# A helical minibinder against a Clostridium head-tail connector protein

The starting design was a 66-residue, three-helix minibinder that laid its second helix across a largely helical face of a Clostridium head-tail connector protein.

Target sequence, possibly one domain of the protein: MKFSEVDVEIVKEYANAYDEDSGLLKIILEGAKSRVKSYTGLSDDELDMHEDITIALLVICNEMFENRVYSADSSKANILISSILDSYAQNLL

Starting binder sequence: MAELLSKLSPDERARLAVRALLTQAALMRGWMNSPSGSPEEREYERRYQEAERRYREEVERAVAAN

A model of the two together, with the target as the first chain:
């Protein structure tokens, strides 16, 4: 599976999530993709050539989702989401 | 960092990034599952910061080896 082909439905299926989770998963996926691009400096075409990085993306999304949904401490879950958004801001700079 | 990464092949960038990102995700899970203010929470925070520093060192070492 190519990195660019991962969408919310794929992440939802991988994480065994429900339709009402799609908004959160979209934020998670966009942040995770941004973090991968920041770490590698690779274009979408280059990322699509590395299947192992697509697997890492899905694992990261699942960890972020499980931590947000199943954590008993909602303040930590909000900090996790903020960290994802900070990665976005760094990439836009 | 972007300048250092430009000196590495896409394969090496992907490999280093996968290792670092997966390590960081596991440490974030530990942090999220630790009670707020606990010694466990602080230890996971320290290990996360160390993992970020280690990634930078791994990139630098890879550049030097090329």
């Amino acid at each position: 599976m190519k990195f660019s082909e991962v969408d919310v439905e794929i992440v939802k299926e991988y994480a065994n999530a429900y339709d009402e989770d799609s908004g959160l998963l979209k934020i998670i996926l966009e942040g995770a993709k941004s973090r991968v691009k920041s770490y590698t400096g690779l274009s979408d075409d280059e990322l699509d050539m590395h299947e192992d990085i697509t697997i890492a993306l899905l694992v990261i999304c699942n960890e972020m989702f499980e931590n947000r949904v199943y954590s008993a401490d909602s303040s930590k879950a909000n900090i996790l989401i903020s960290s994802i958004l900070d990665s976005y801001a760094q990439n836009l700079l | 960092m972007a300048e250092l990464l430009s000196k590495l092949s896409p394969d090496e960038r992907a490999r280093l990034a996968v290792r670092a990102l997966l390590t960081q995700a596991a440490l974030m899970r530990g942090w999220m599952n630790s009670p707020s203010g606990s010694p466990e929470e602080r230890e996971y925070e320290r290990r996360y910061q160390e993992a970020e520093r280690r990634y930078r060192e791994e990139v630098e070492r890879a550049v030097a080896a090329n």

All structures and binding outcomes here were predicted from models of the interface, not measured.

At the center, binder L21 and L22 rested on a nonpolar patch that included target V36, A56, V59 and I60. Beside it, binder Q24 and Y55 held target Y39 through packing and hydrogen bonds. Farther along, binder R29 formed salt bridges with target E63 and E66, while binder W31, S34 and E41 gathered around target K76.

## Target Y39 and the edges of the site

The first variant, D11E/S34A/Y55R, was predicted to bind worse than the start. Binder D11 had hydrogen-bonded to target H50, the backbone of binder S34 to target K76, and binder Y55 to the backbone of target Y39. The variant could not be placed reliably, leaving the responsible mutation unclear, and the start remained the running best.

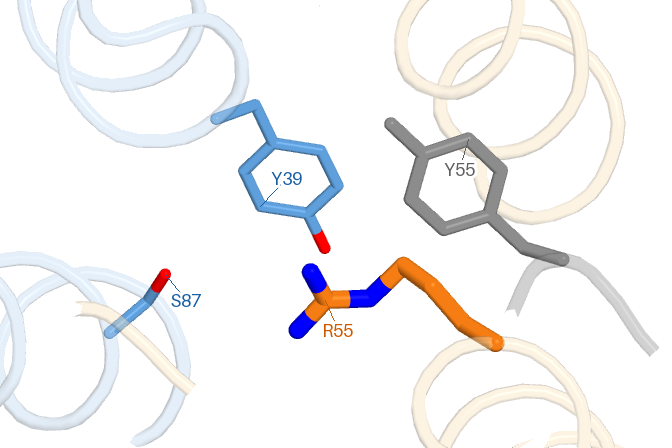
Binder Y55R near target Y39 and S87, with the old side chain in gray, the new one in orange and target residues in blue. These views use one predicted model apiece and draw its polar contacts as dashes; the discussion ignores those that don't recur across predictions.

Q49R/E52D, in the third helix, was computed to be favorable. Binder E52 had only grazed target R35 and Y39, whereas the shorter aspartate hydrogen-bonded to Y39, perhaps because its carboxylate was better placed. Binder R49 brushed target I79, where glutamine had found no lasting partner. Although binder Y48 lost its hydrogen bond to target R35, both mutations were carried forward.

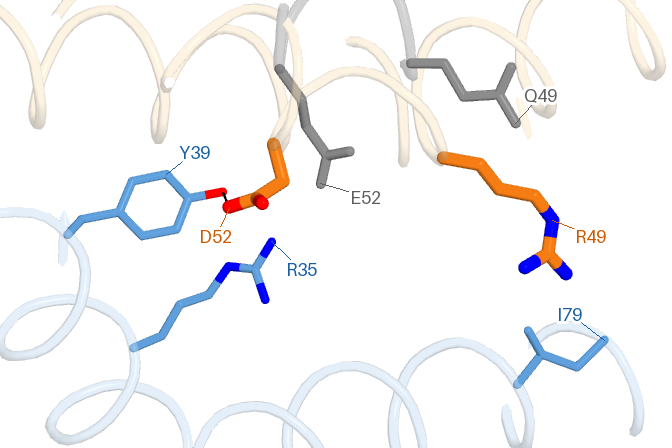
Binder E52D and Q49R with target R35, Y39 and I79.

Q24Y/Y55V was predicted to bind far worse than this new running best. Binder Q24 had hydrogen-bonded to target R35 and Y39, and binder Y55 had lain against that same tyrosine. No dependable pose emerged. A ring may have crowded the glutamine's space, and valine had no side-chain hydrogen bond to offer.

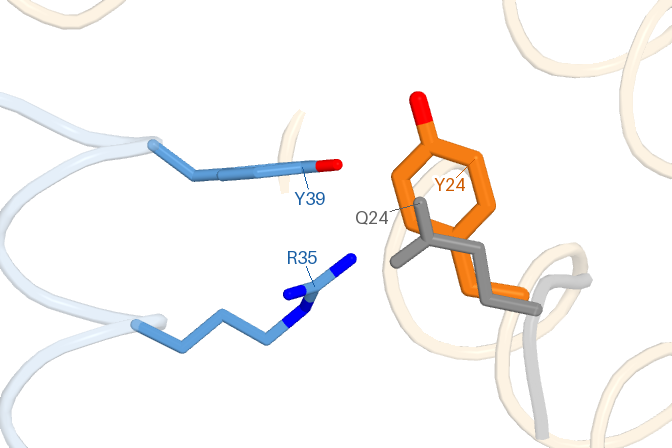
Binder Q24Y, laid onto the earlier design's pose, with target R35 and Y39.

E41Q/R49M was computed to be strongly unfavorable. Binder E41 had formed a salt bridge with target K76, despite lying near the like charge of target D73, and binder R49 had just reached target I79. Losing the salt bridge may have outweighed any relief from repulsion, but the variant's placement was too uncertain to tell.

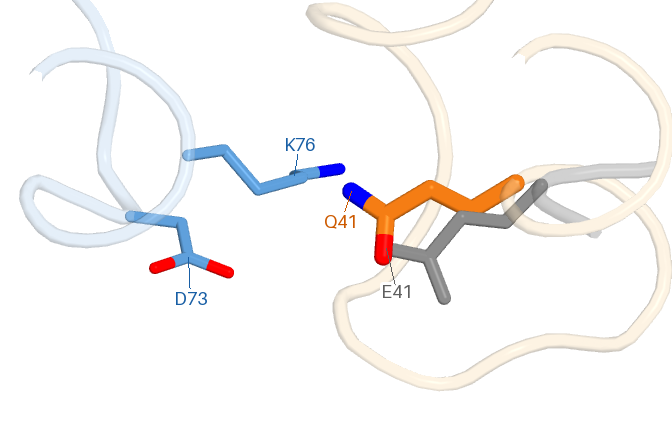
Binder E41Q, superimposed on the earlier design's pose, with target D73 and K76.

## The central nonpolar patch

With E12Q/V18A/R19Q, the design was predicted to bind worse. Binder V18 had nestled against target D52 and I53, while alanine only skimmed target I53 and A56. Binder positions 12 and 19 had no persistent contact before or after. Elsewhere, binder A14 lost its packing against target I53, and binder R13 came to rest on target T40.

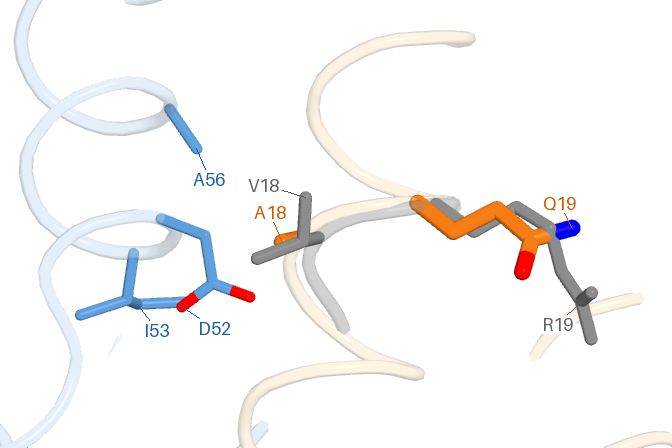
Binder V18A and R19Q with target D52, I53 and A56.

V18A/A51T was predicted to bind far better, and it became the running best. This time binder A18 kept the contact that valine had made with target I53, and binder T51 lightly touched target Y39, where alanine had made no stable contact. Binder R13 gained packing and a hydrogen bond to the backbone at target T40, and binder D11 settled against target H50, although binder L21 and Q24 ceased to pack against target Y39.

V18A thus appeared in both a loss and a gain, suggesting that the accompanying mutations decided the difference.

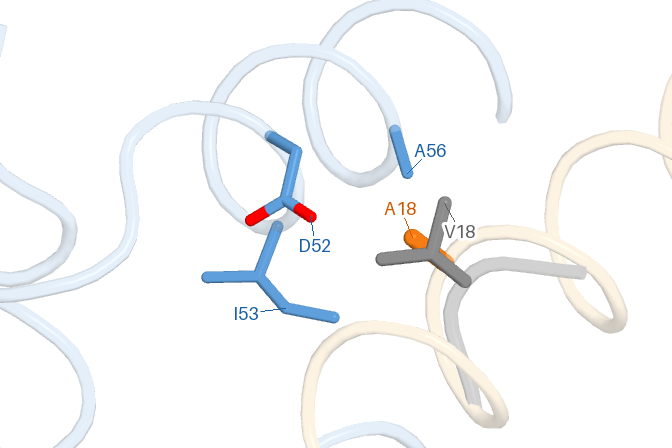
Binder V18A beside target D52, I53 and A56.

L21K/M28V was computed to be highly unfavorable. Binder L21 had leaned on target R35 and A56, and binder M28 on target I60, E63 and M64. The binder now adopted a different pose, with its lysine paired with target D21 and its valine against target I27 and I28. Burying a charge is costly, so lysine plausibly disfavored the original site, though the shorter valine could also have contributed.

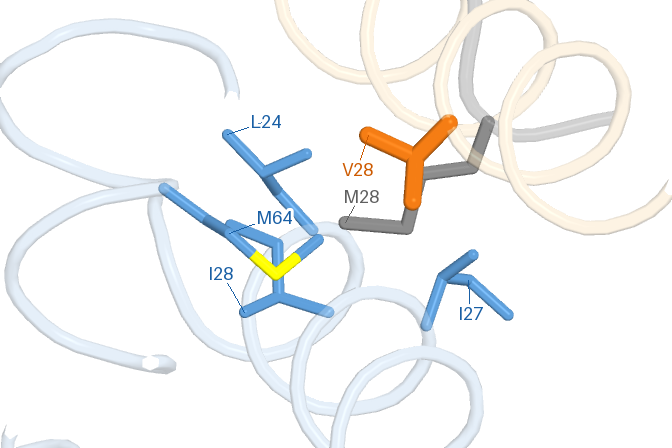
Binder M28V, with the old binder laid onto the new pose, among target L24, I27, I28 and M64.

## The polar flanks

D52E/Y55R was predicted to bind much worse. Binder E52 kept the aspartate's links to target R35 and Y39, and binder R55 reproduced the tyrosine's packing and hydrogen bond at target Y39. These local contacts did not explain the result. Farther away, binder L5 lost its packing against target T40, as did binder A25 against target I60 and E63.

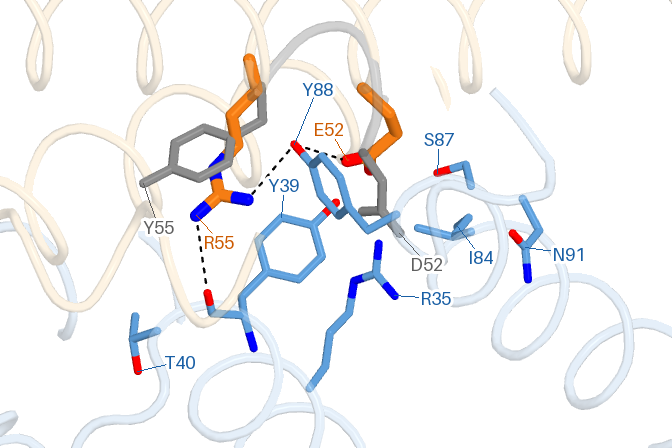
Binder D52E and Y55R with target residues including R35, Y39 and T40.

For R13T/Q24E/Y55M, the computed effect was very unfavorable. Binder R13 had reached target L42 and the backbone of target T40, while binder Q24 and Y55 had hydrogen-bonded to target Y39. No trustworthy pose was found. Threonine may have been too short, and neither a charged glutamate nor methionine could supply a side-chain hydrogen-bond donor.

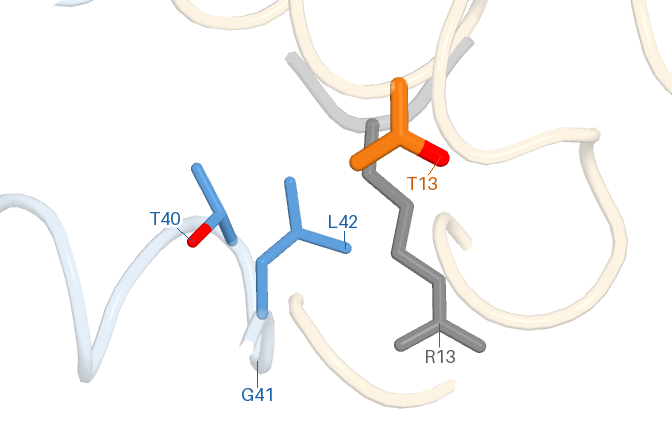
Binder R13T near target T40, G41 and L42.

R29S/E41S was predicted to bind far worse. Binder R29 had paired with target E63 and E66, and binder E41 with target K76. The serines made only glancing contacts, and the distant binder R13 also let go of target T40. Long, oppositely charged partners probably suited these patches, although the share of each mutation was not separable.

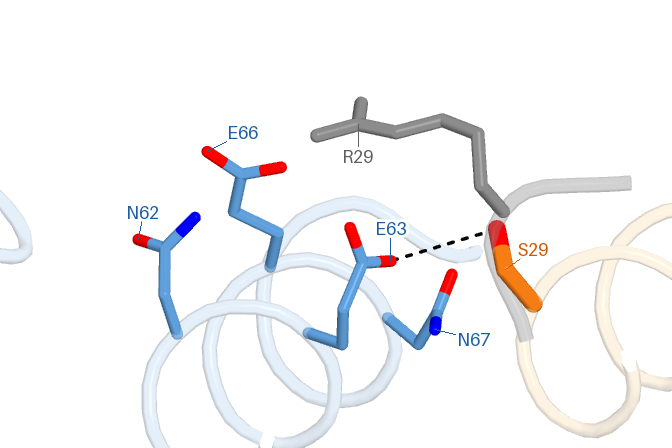
Binder R29S facing target N62, E63, E66 and N67.

## The K76 loop and its surroundings

E12Q/T23V/W31Y was computed to be favorable, and all three mutations entered the running best. Binder Y31 kept the tryptophan's packing against target K76 and I79 and its main-chain hydrogen bond to K76, while adding a bond to the backbone of target S75. Binder L21 also gained packing against target V36 and Y39. The tyrosine hydroxyl offered a plausible explanation, but binder positions 12 and 23, despite lacking stable target contacts, might have acted indirectly.

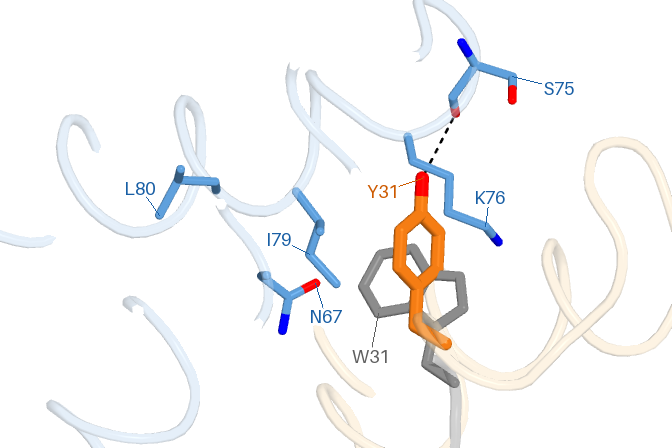
Binder W31Y with target N67, S75, K76, I79 and L80.

The variant A20N/R49Q was predicted to bind much worse. Binder N20 lay against target Y39 as alanine had, but glutamine at binder position 49 lost the hydrogen bond that arginine by then made to target S82. Binder Y48 also lost packing against target I79. A new salt bridge from binder R15 to target D52 did not compensate, and asparagine's low helix propensity may have added to the cost.

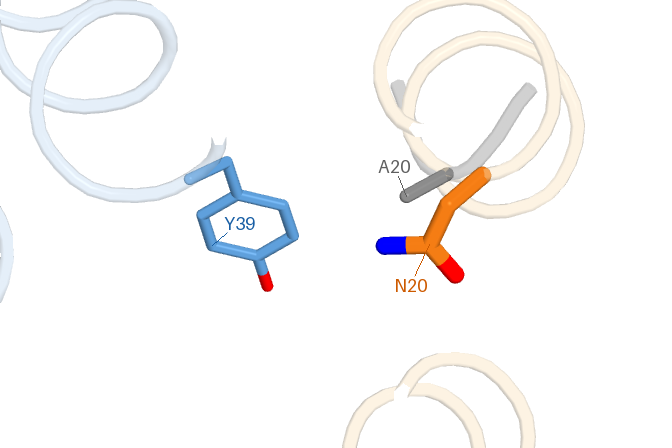
Binder A20N next to target Y39.

Y31F/E41L was computed to be strongly unfavorable. Binder F31 packed against target K76 and L80 but lacked the tyrosine's hydrogen bonds to target S75 and K76. At binder position 41, leucine replaced the salt bridge to target K76 with simple packing. Nonpolar contact alone appeared a poor substitute for polar recognition of this loop.

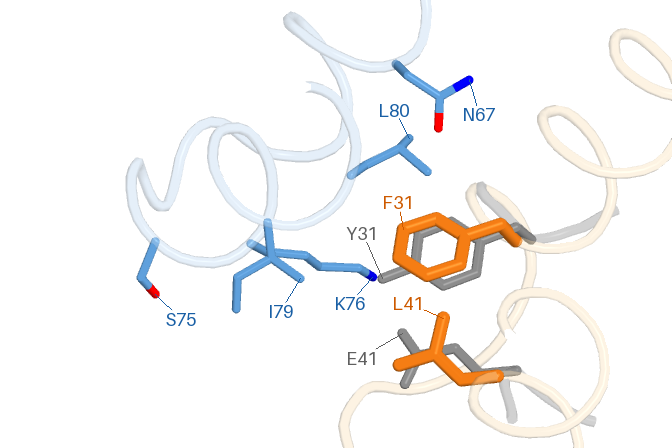
Binder Y31F and E41L with target N67, S75, K76, I79 and L80.

Far worse binding was predicted for R29K/Y31T/R49H. Binder K29 kept the salt bridge to target E63 but not to target E66, perhaps because lysine lacks arginine's broad, forked tip. Binder T31 retained only the main-chain bond to target K76, giving up the ring's packing and the link to target S75. Binder H49 no longer engaged target S82.

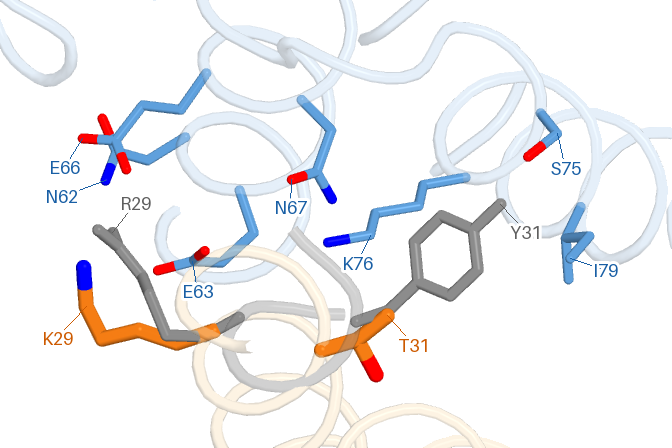
Binder Y31T and R29K with target residues including E63, E66, S75 and K76.

## Along the binder's second helix

R13K/R29G/S34E was computed to be highly unfavorable. The original binder residues had held target T40 and L42, the acidic target pair E63 and E66, and target K76, respectively. The new complex was too uncertain for its contacts to be read. Glycine could form no salt bridge and may also have loosened the helix.

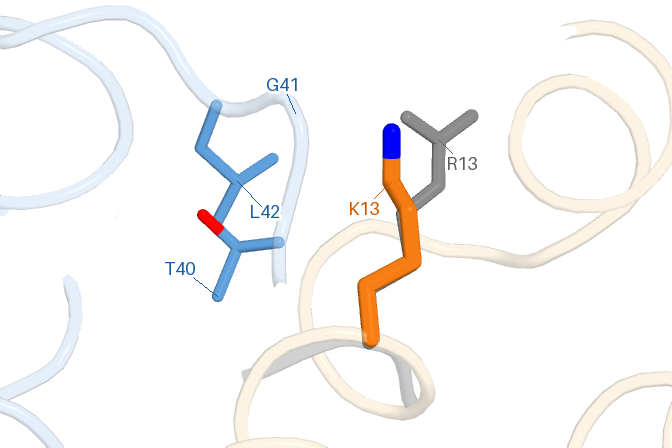
Binder R13K beside target T40, G41 and L42.

L21M/Y31Q/E41Q was predicted to bind far worse. Binder M21 preserved the leucine's contacts except that with target A56. Binder Q31, however, left target S75, K76 and I79 for target L80, while binder Q41 and S34 both lost their hold on target K76. Release of that loop seemed the likelier cause, though no mutation was isolated.

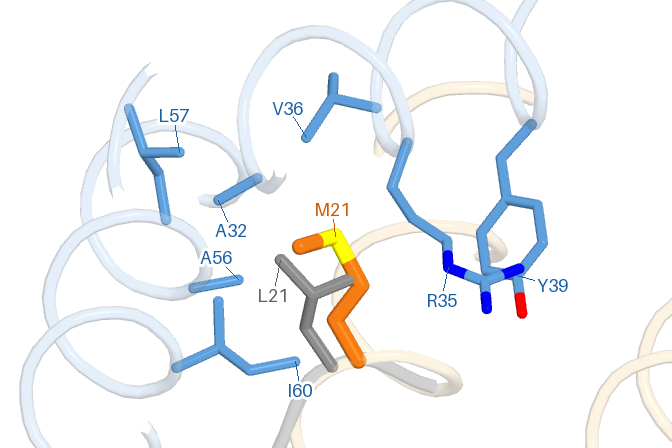
Binder L21M among target residues including V36, Y39, A56 and I60.

The computed effect of L5Y/A17F/Q24W was very unfavorable. Binder L5 had skirted target S38 through G41, binder A17 had sat against target Y39, and binder Q24 had hydrogen-bonded to target R35 and Y39. The variant had no reliable pose, possibly because the large rings kept the helices from approaching closely.

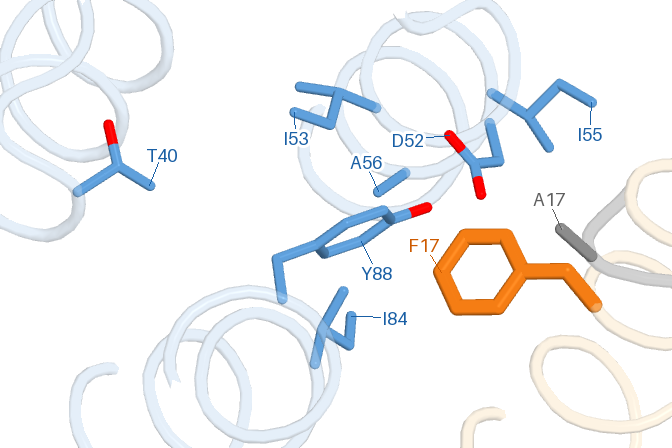
Binder A17F with target residues including T40, I53, A56 and Y88.

With L5P/A25R/Y55F, binding was predicted to be much worse. Binder L5 had lain at the rim, binder A25 against target E63, and binder Y55 against target Y39. The resulting placement was uncertain. Proline may have disturbed the first helix and arginine may have been too bulky, while phenylalanine lacked the hydroxyl for bonding to the target backbone.

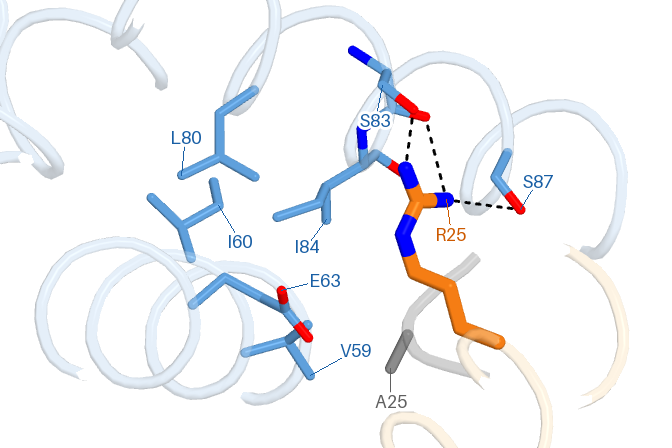
Binder A25R with target residues including V59, I60, E63 and L80.

A20K/L21I/D52F was computed to be strongly unfavorable. Binder A20 had touched target Y39, binder L21 had filled the central patch, and binder D52 had hydrogen-bonded to target Y39 and Q90. Without a credible pose, the causes remained conjectural: lysine added length and charge, isoleucine branched closer to the backbone, and phenylalanine removed a hydrogen-bond acceptor.

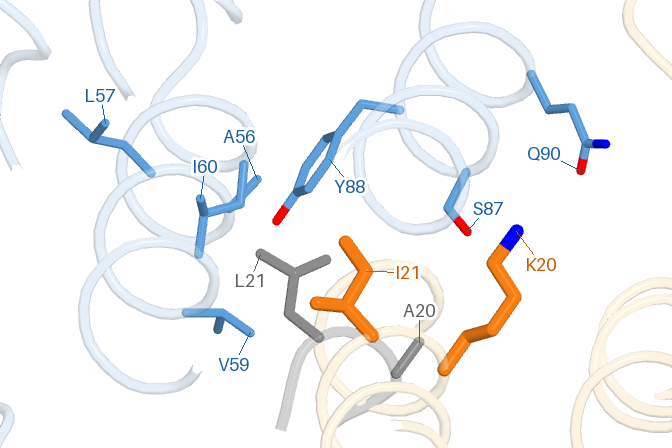
Binder L21I and A20K with target residues including A56, I60, Y88 and Q90.

## The interface as a whole

The best design overall carried E12Q/V18A/T23V/W31Y/Q49R/A51T/E52D. It was predicted to bind far better than the start, and its interface was modeled with confidence.

Final binder sequence: MAELLSKLSPDQRARLAARALLVQAALMRGYMNSPSGSPEEREYERRYRETDRRYREEVERAVAAN

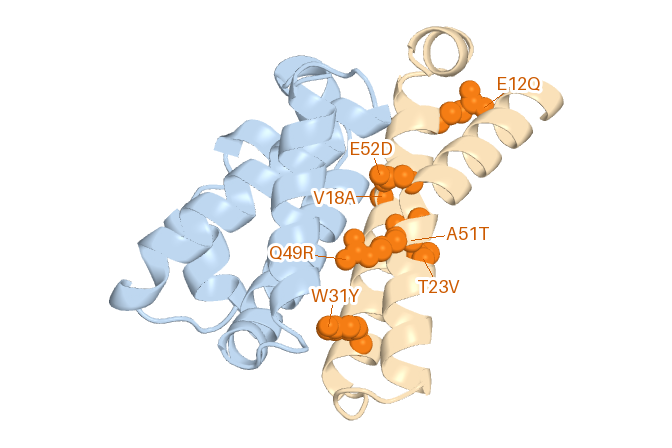
The final complex, with the target in pale blue, the binder in pale orange and side chains that differ from the start as orange spheres.

Because every variant combined mutations, the preferences of single positions remained inferences. At the center, the predictions favored nonpolar binder L21, L22 and M28 over target V36, A56, V59, I60 and M64, with small alanines at binder positions 17, 18, 20 and 25. Around target Y39 they favored side chains able to hydrogen-bond: binder Q24, the short acidic D52 and the aromatic Y55.

Toward the edges, the predictions favored arginine at binder position 29 for target E63 and E66, and at binder positions 13 and 49 to reach target T40 and S82. The target loop holding S75 and K76 was best served by binder E41 for charge and binder Y31 for both a ring and a hydroxyl. The predictions argued against putting charge into the central patch, adding bulk where the helices met closely, and trading salt bridges or hydrogen bonds for packing alone.